# Side-chain changes in a minibinder against an NTF2 family protein

The target is a nuclear transport factor 2 (NTF2) family protein from Bacteroidota, or possibly one domain of it. Its site combines hydrophobic side chains from helix, strand and loop with polar and charged neighbours.

Target sequence: MKNFTAISRITMTLLFAAFMTLNVVGQVIPVGKYDTTNYPKDRKIINSIKNSFDKSLSLNDDYVGIGADGKMSYGVPAELQTFVEDSISFKSVTPVPGTELLRIFNGTTAIKTKTVDIVFNSPKGDVHFKVIRAETFIKQKGKWYFVLGQGTNFMTQEEFDEYRKLHTSKIDR

Starting binder, 63 residues with two helices: VDKSKMTDEELREYFREYAYRTVKRYMREHLGKVDKEEVEKEAQKLFERLMAQYNNYVEWFNN

Predicted structure:
């Protein structure tokens, strides 16, 4: 009897979590709205960039990072130092299917957006974030460079409403 | 802007120099003095942690 009641509560919790996850997935890219086929050689090159901090692509101090917490990092070491200071590291980074969009303008500027589920290790336990990333690339002298990495925390409507309450009536100077 | 890519050795030296300057600035600003031996010790620790975070970040953003 006891175990049956506990199992029912767990099942309802899992169904609720699945429902919330399905609602977030509704943010996938509209079919046919964006040109995803222009500049096919540049797309192949940009998509072959397996990491945003490959030492061959962005280690000349041009990189700017914007953390999902609003921290600005000028250069790669400065961004990595924030992870050291916060005692966090990536445990997993899982792309959300259907959210990656690469847009290329004039063959010289590219913006990739994607949503990722991130798990950090921390001293207080694993921390789970859903982050919308915007990554900016520029082409100089025939070569693509990664120059901006920005993360934005996804908030549920409830979380955003609570956030709004905390900032209501504050003097914003 | 004409920027060159770094080799693995240049990357490690870039992080090592950053770690040294960061620790030195911290000691000057928060302790009011700079002990060269202590700077070297703490900068080596920070360098090792930065390289570990770099490798962790690269691993996960390659996938």

All structures and binding outcomes here are computed, not measured. Each candidate is built from and compared with the template, the best design so far. Changes are always in the binder.

## Lys3Leu

Does Lys3Leu weaken or strengthen binding?

Prediction: Neither; modelled binding is steady.

In the binder's opening loop, Lys3 only grazes target Asn60, whereas leucine rests against target Asn60 and Val76. Binder Asp2 also gains a hydrogen bond to target Tyr145. The added contacts bring no clear benefit, so the template stands.

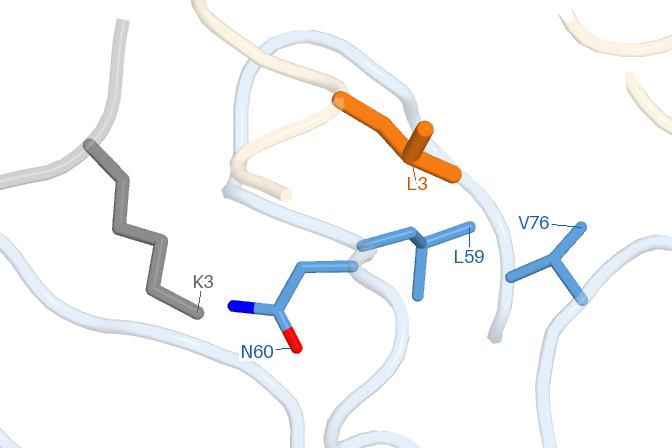
Lys3Leu near target Leu59, Asn60 and Val76 (blue), with the old side chain (gray) overlaid on the new pose (side chain orange). The close-ups each come from a single predicted structure, whose polar contacts are dashed; the discussion ignores those that don't recur across predictions.

## Lys5Leu, Leu46Val and Phe61Tyr

Assume Lys5Leu, Leu46Val and Phe61Tyr are introduced. Is binding predicted to drop?

Prediction: Yes, it is predicted to drop.

In the template, loop residue Lys5 lies against target Lys143. On the second helix, Leu46 brushes target Val84, and Phe61 meets target Asn51 and Phe90. The candidate has no reliable bound model to single out a cause, and it is set aside.

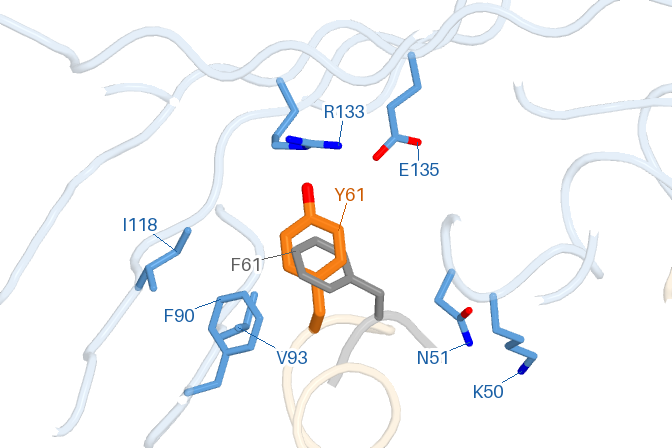
Phe61Tyr near target Lys50, Asn51, Phe90 and Val93.

## Lys5Thr

Does Lys5Thr cost anything in binding?

Prediction: No, it gains predicted binding.

Binder Lys5 holds a positive charge close to target Lys143. The short, neutral threonine only skims target Lys55, Ser56 and Lys143, so relief of repulsion is a likely explanation. Thr5 joins the template.

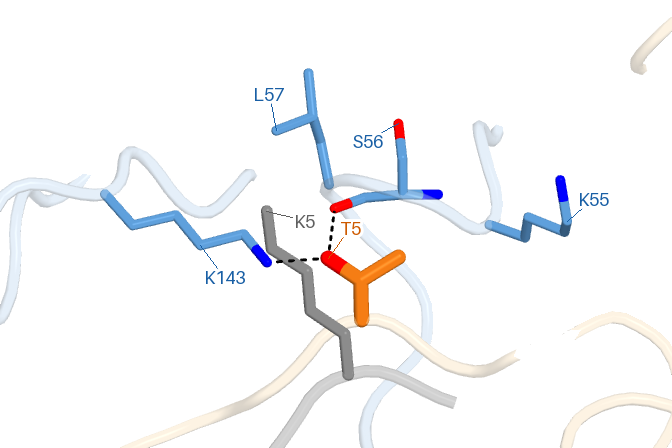
Lys5Thr beside target Lys55, Ser56 and Lys143.

## Tyr18Arg

What would you expect if Tyr18Arg were applied?

Prediction: Expect much weaker binding.

On the binder's first helix, Tyr18 lies against target Pro77 and hydrogen-bonds to target Gln81. With arginine, no dependable complex emerges. Aromatic rings sit well against proline, and a flexible, charged chain is probably a poor substitute. Tyr18 stays.

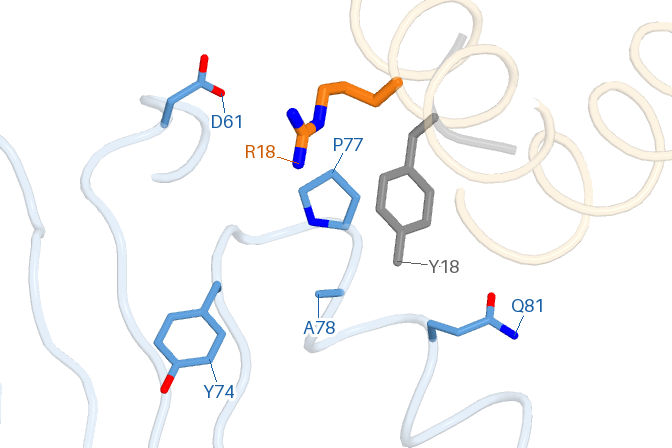
Tyr18Arg with target Pro77, Ala78 and Gln81.

## Tyr57Met

Does Tyr57Met affect how the binder binds?

Prediction: It seems to: computed binding weakens sharply.

Tyr57, on the binder's second helix, nestles among target Phe53, Leu80 and Phe90 and hydrogen-bonds to target Glu79. Methionine keeps the hydrophobic partners and adds target Phe83, but gives up the ring and that bond, which may matter in this template. The change is not kept.

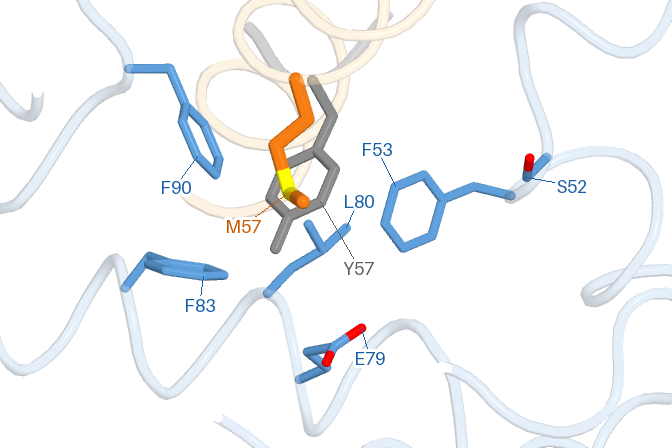
Tyr57Met among target Phe53, Glu79, Leu80, Phe83 and Phe90.

## Lys3Leu on the Thr5 template

How would you characterise the impact of Lys3Leu with Thr5 present?

Prediction: The modelled bound state is destabilised.

Leucine again replaces a glancing contact with packing against target Asn60 and Val76, and binder Ser4 gains a hydrogen bond to target Lys143. These contacts do not explain the loss. The template is unchanged.

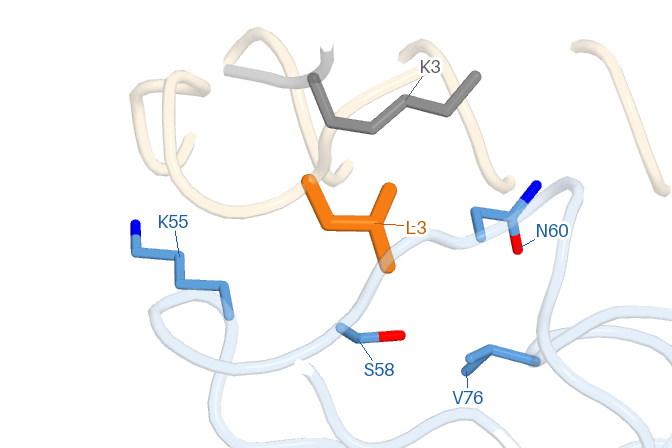
Lys3Leu near target Lys55, Asn60 and Val76, with the old binder overlaid on the new pose.

## Gln53Tyr

Does Gln53Tyr weaken or strengthen binding?

Prediction: It greatly weakens predicted binding.

From the binder's second helix, Gln53 touches target Leu80 and Phe83 and hydrogen-bonds to the backbone of target Ile88. The tyrosine candidate cannot be placed with confidence. Its bulky ring may be unable to fit where the slender amide reaches the strand. Gln53 remains.

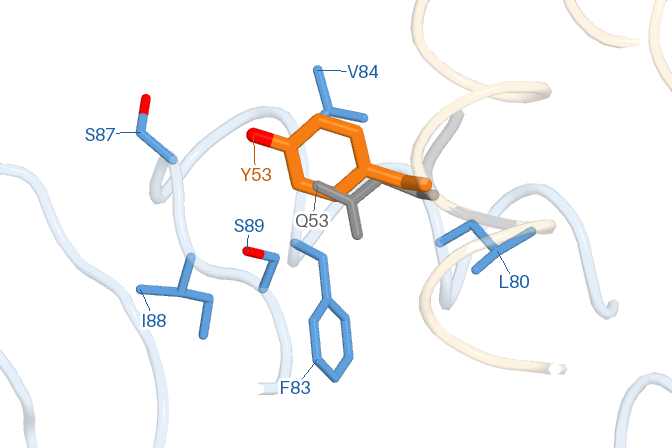
Gln53Tyr beside target Leu80, Phe83 and Ile88.

## Tyr18Met

Assume Tyr18Met is introduced. Is binding predicted to drop?

Prediction: Yes, it is predicted to drop steeply.

Methionine is hydrophobic, but lacks the ring that covers target Pro77 and the hydroxyl suited to target Gln81. As with arginine, the bound arrangement is uncertain, suggesting that a long side chain is not enough. The template keeps tyrosine.

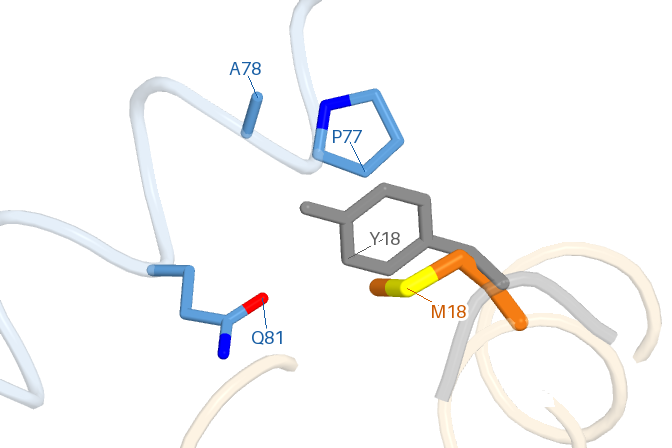
Tyr18Met near target Pro77, Ala78 and Gln81.

## Tyr18Met, Trp60Asn and Asn62Glu

Do Tyr18Met, Trp60Asn and Asn62Glu cost anything in binding?

Prediction: Yes, much of the predicted binding is lost.

Near the binder's end, Trp60 covers target Phe90, Lys91 and Ser92, and Asn62 meets target Lys50. No trustworthy placement shows what replaces these contacts. Tyr18Met is already damaging alone, so the other changes cannot be judged. None is kept.

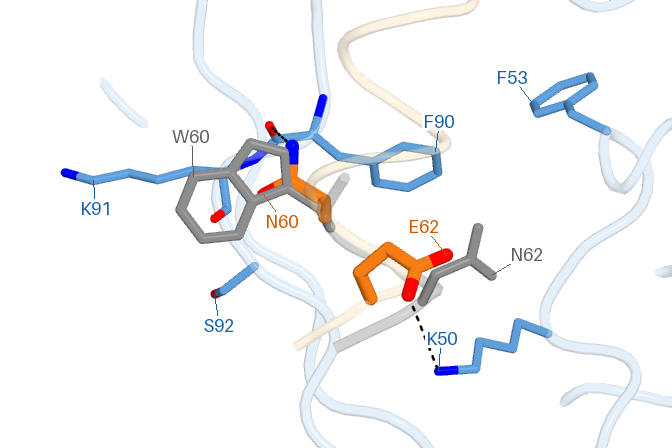
Trp60Asn and Asn62Glu with target Lys50, Phe90, Lys91 and Ser92.

## Leu11Ala, Phe61Gln and Asn63Tyr

What would you expect from Leu11Ala, Phe61Gln and Asn63Tyr together?

Prediction: Expect weaker binding, most likely.

On the first helix, binder Leu11 leans on target Lys55 and Leu59, contacts that alanine loses. Binder Phe61 meets target Phe90 and Val93, whereas glutamine merely grazes target Lys50. Terminal Asn63 brushes that lysine, and tyrosine finds no stable partner. Lost hydrophobic packing is a plausible cause, though no change is isolated. The template stands.

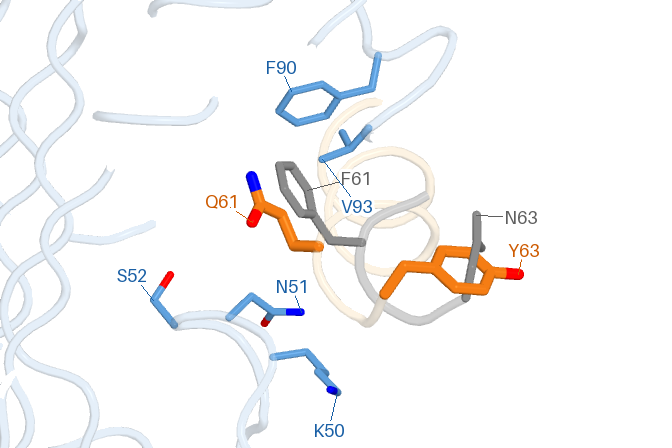
Phe61Gln and Asn63Tyr near target Lys50, Phe90 and Val93.

## Lys3Leu, Tyr57Met and Trp60Phe

Do Lys3Leu, Tyr57Met and Trp60Phe together affect binding?

Prediction: They seem to: computed binding improves.

Binder Leu3 now touches target Leu59 and Val76 and forms a backbone hydrogen bond with the former. Binder Met57 again trades the bond to target Glu79 for contact with target Phe83. Binder Phe60 keeps tryptophan's partners and adds target Val93, while binder Asn56 loses its hold on target Phe90.

Lys3Leu and Tyr57Met each fare worse alone on this template, so context appears to matter. The smaller ring may let the helix settle differently, but Trp60Phe is never tested alone. All three enter the template.

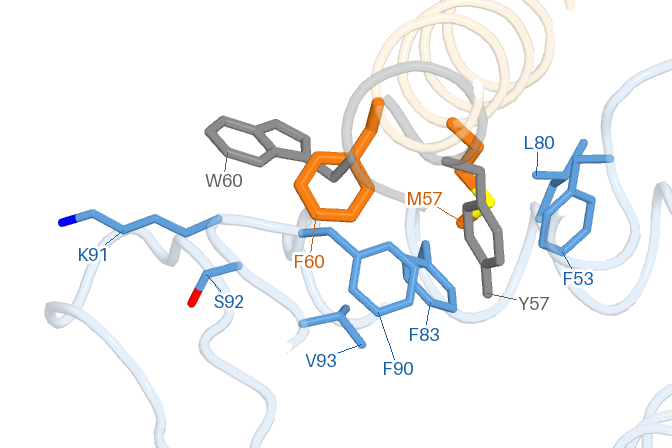
Tyr57Met and Trp60Phe with target Phe53, Phe83, Phe90 and Val93.

## Arg49Gly

How would you characterise the impact of Arg49Gly on the bound state?

Prediction: The modelled bound state is stabilised.

Arg49, on the binder's second helix, rests on target Val84, which glycine scarcely reaches. Meanwhile, binder Leu46 gains contact with target Gln81, and binder Leu11 with target Lys55. Glycine usually costs helix stability, but removing a long, charged chain beside a hydrophobic residue may allow a closer fit. Gly49 is carried forward.

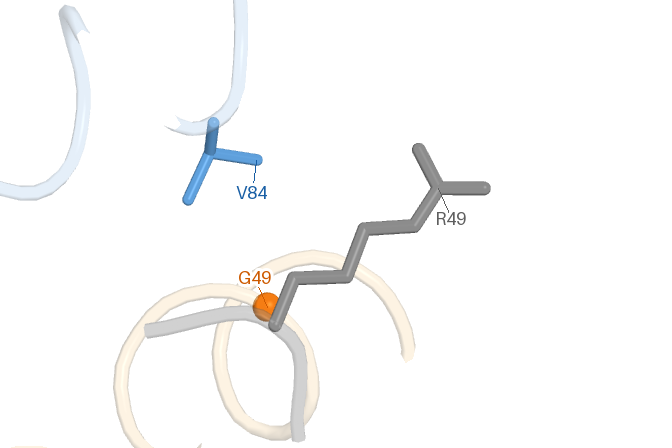
Arg49Gly beside target Val84.

## Tyr18Leu, Tyr54Val and Phe61Tyr

Do Tyr18Leu, Tyr54Val and Phe61Tyr weaken or strengthen binding?

Prediction: They weaken predicted binding severely.

Binder Tyr54, on the second helix, contacts target Phe53 and Leu80 and hydrogen-bonds to the backbone of target Lys55. Valine's side chain cannot make that bond, nor can leucine replace the one from binder Tyr18 to target Gln81. Phe61Tyr adds a hydroxyl to a ring that touches target Phe90. With no credible complex, the causes remain entangled, and the template stands.

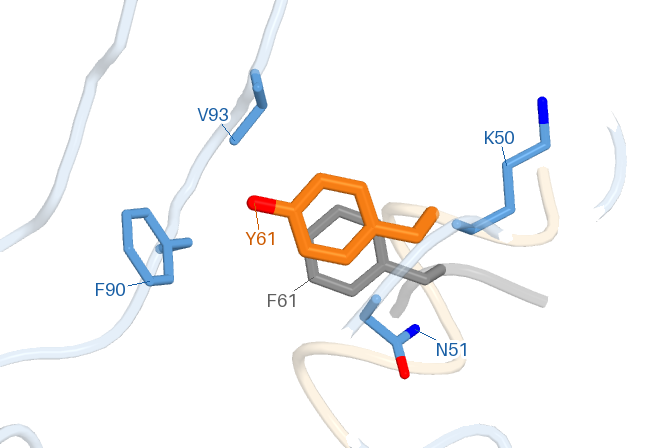
Phe61Tyr among target Lys50, Asn51, Phe90 and Val93.

## Leu11Gln, Tyr14Glu and Thr22Gln

Assume Leu11Gln, Tyr14Glu and Thr22Gln are introduced. Is binding predicted to drop?

Prediction: Yes, a large drop is predicted.

All three lie on the binder's first helix. Gln11 keeps little of leucine's contact with target Lys55. Glu14 loses tyrosine's packing against target Asn60 and Pro77, and its hydrogen bond to the former. Gln22 turns a faint contact with target Gln81 into a hydrogen bond, apparently too little compensation. None is retained.

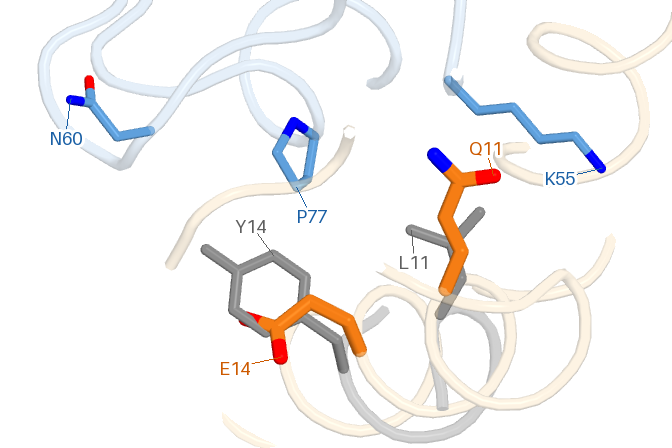
Tyr14Glu and Leu11Gln near target Lys55, Asn60 and Pro77.

## Leu46Phe

Does Leu46Phe cost anything in binding?

Prediction: Yes, modelled binding falls.

Binder Leu46 meets target Gln81, and phenylalanine also reaches target Val84. The contacts do not account for the decline, although the larger ring might hinder seating of the helix. Leucine stays.

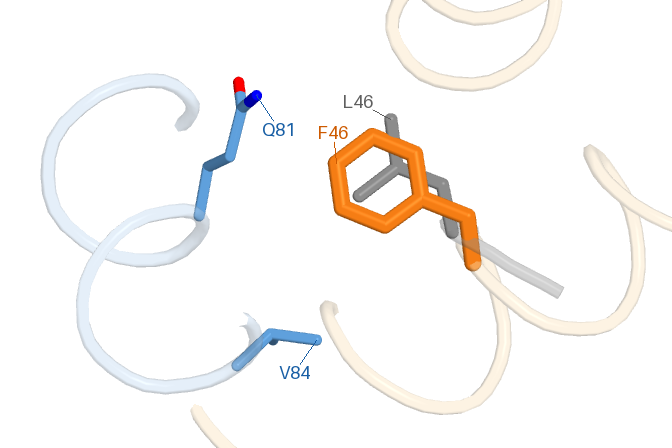
Leu46Phe with target Gln81 and Val84.

## Met57Val

What would you expect if Met57Val were applied?

Prediction: Expect weaker binding, probably.

Valine retains contact with target Phe53 and Phe90 and adds target Asn51, but loses target Leu80 and Phe83. Short, branched and less suited to helices, it probably cannot span this hydrophobic patch. Binder Met57 remains.

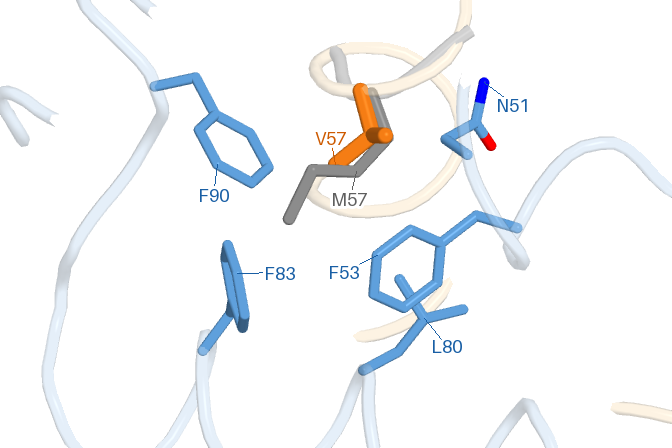
Met57Val among target Asn51, Phe53, Leu80, Phe83 and Phe90.

## What this target wants from a binder

The best design of the series carries Lys3Leu, Lys5Thr, Arg49Gly, Tyr57Met and Trp60Phe. Its interface is confidently modelled, and its predicted binding ranks far above the starting binder's.

Final sequence: VDLSTMTDEELREYFREYAYRTVKRYMREHLGKVDKEEVEKEAQKLFEGLMAQYNNMVEFFNN

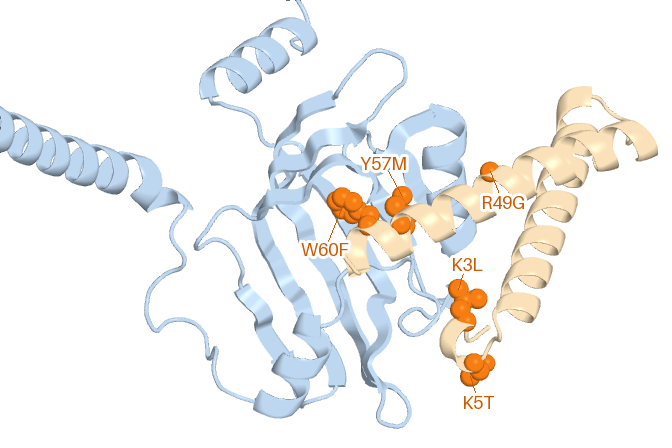
The final complex, with the target pale blue, the binder pale orange and the changed side chains as orange spheres.

On the binder's first helix, the predictions favor Tyr18 against target Pro77 and Gln81. Tyr14 and Leu11 also appear useful, though that evidence comes from combined changes.

On the second helix, they favor Gln53 for reaching the target backbone, and large hydrophobic or aromatic side chains at positions 54, 57, 60 and 61 over target Phe53, Leu80, Phe83 and Phe90. Met57 is preferred to tyrosine only in the company of Leu3 and Phe60.

At the edges, they favor small, neutral residues at binder positions 5 and 49, and leucine over phenylalanine at 46. They argue against placing a positive charge near target Lys143, replacing binder Tyr18 or Gln53, or shortening binder Met57, and against assuming that extra contact means a better design.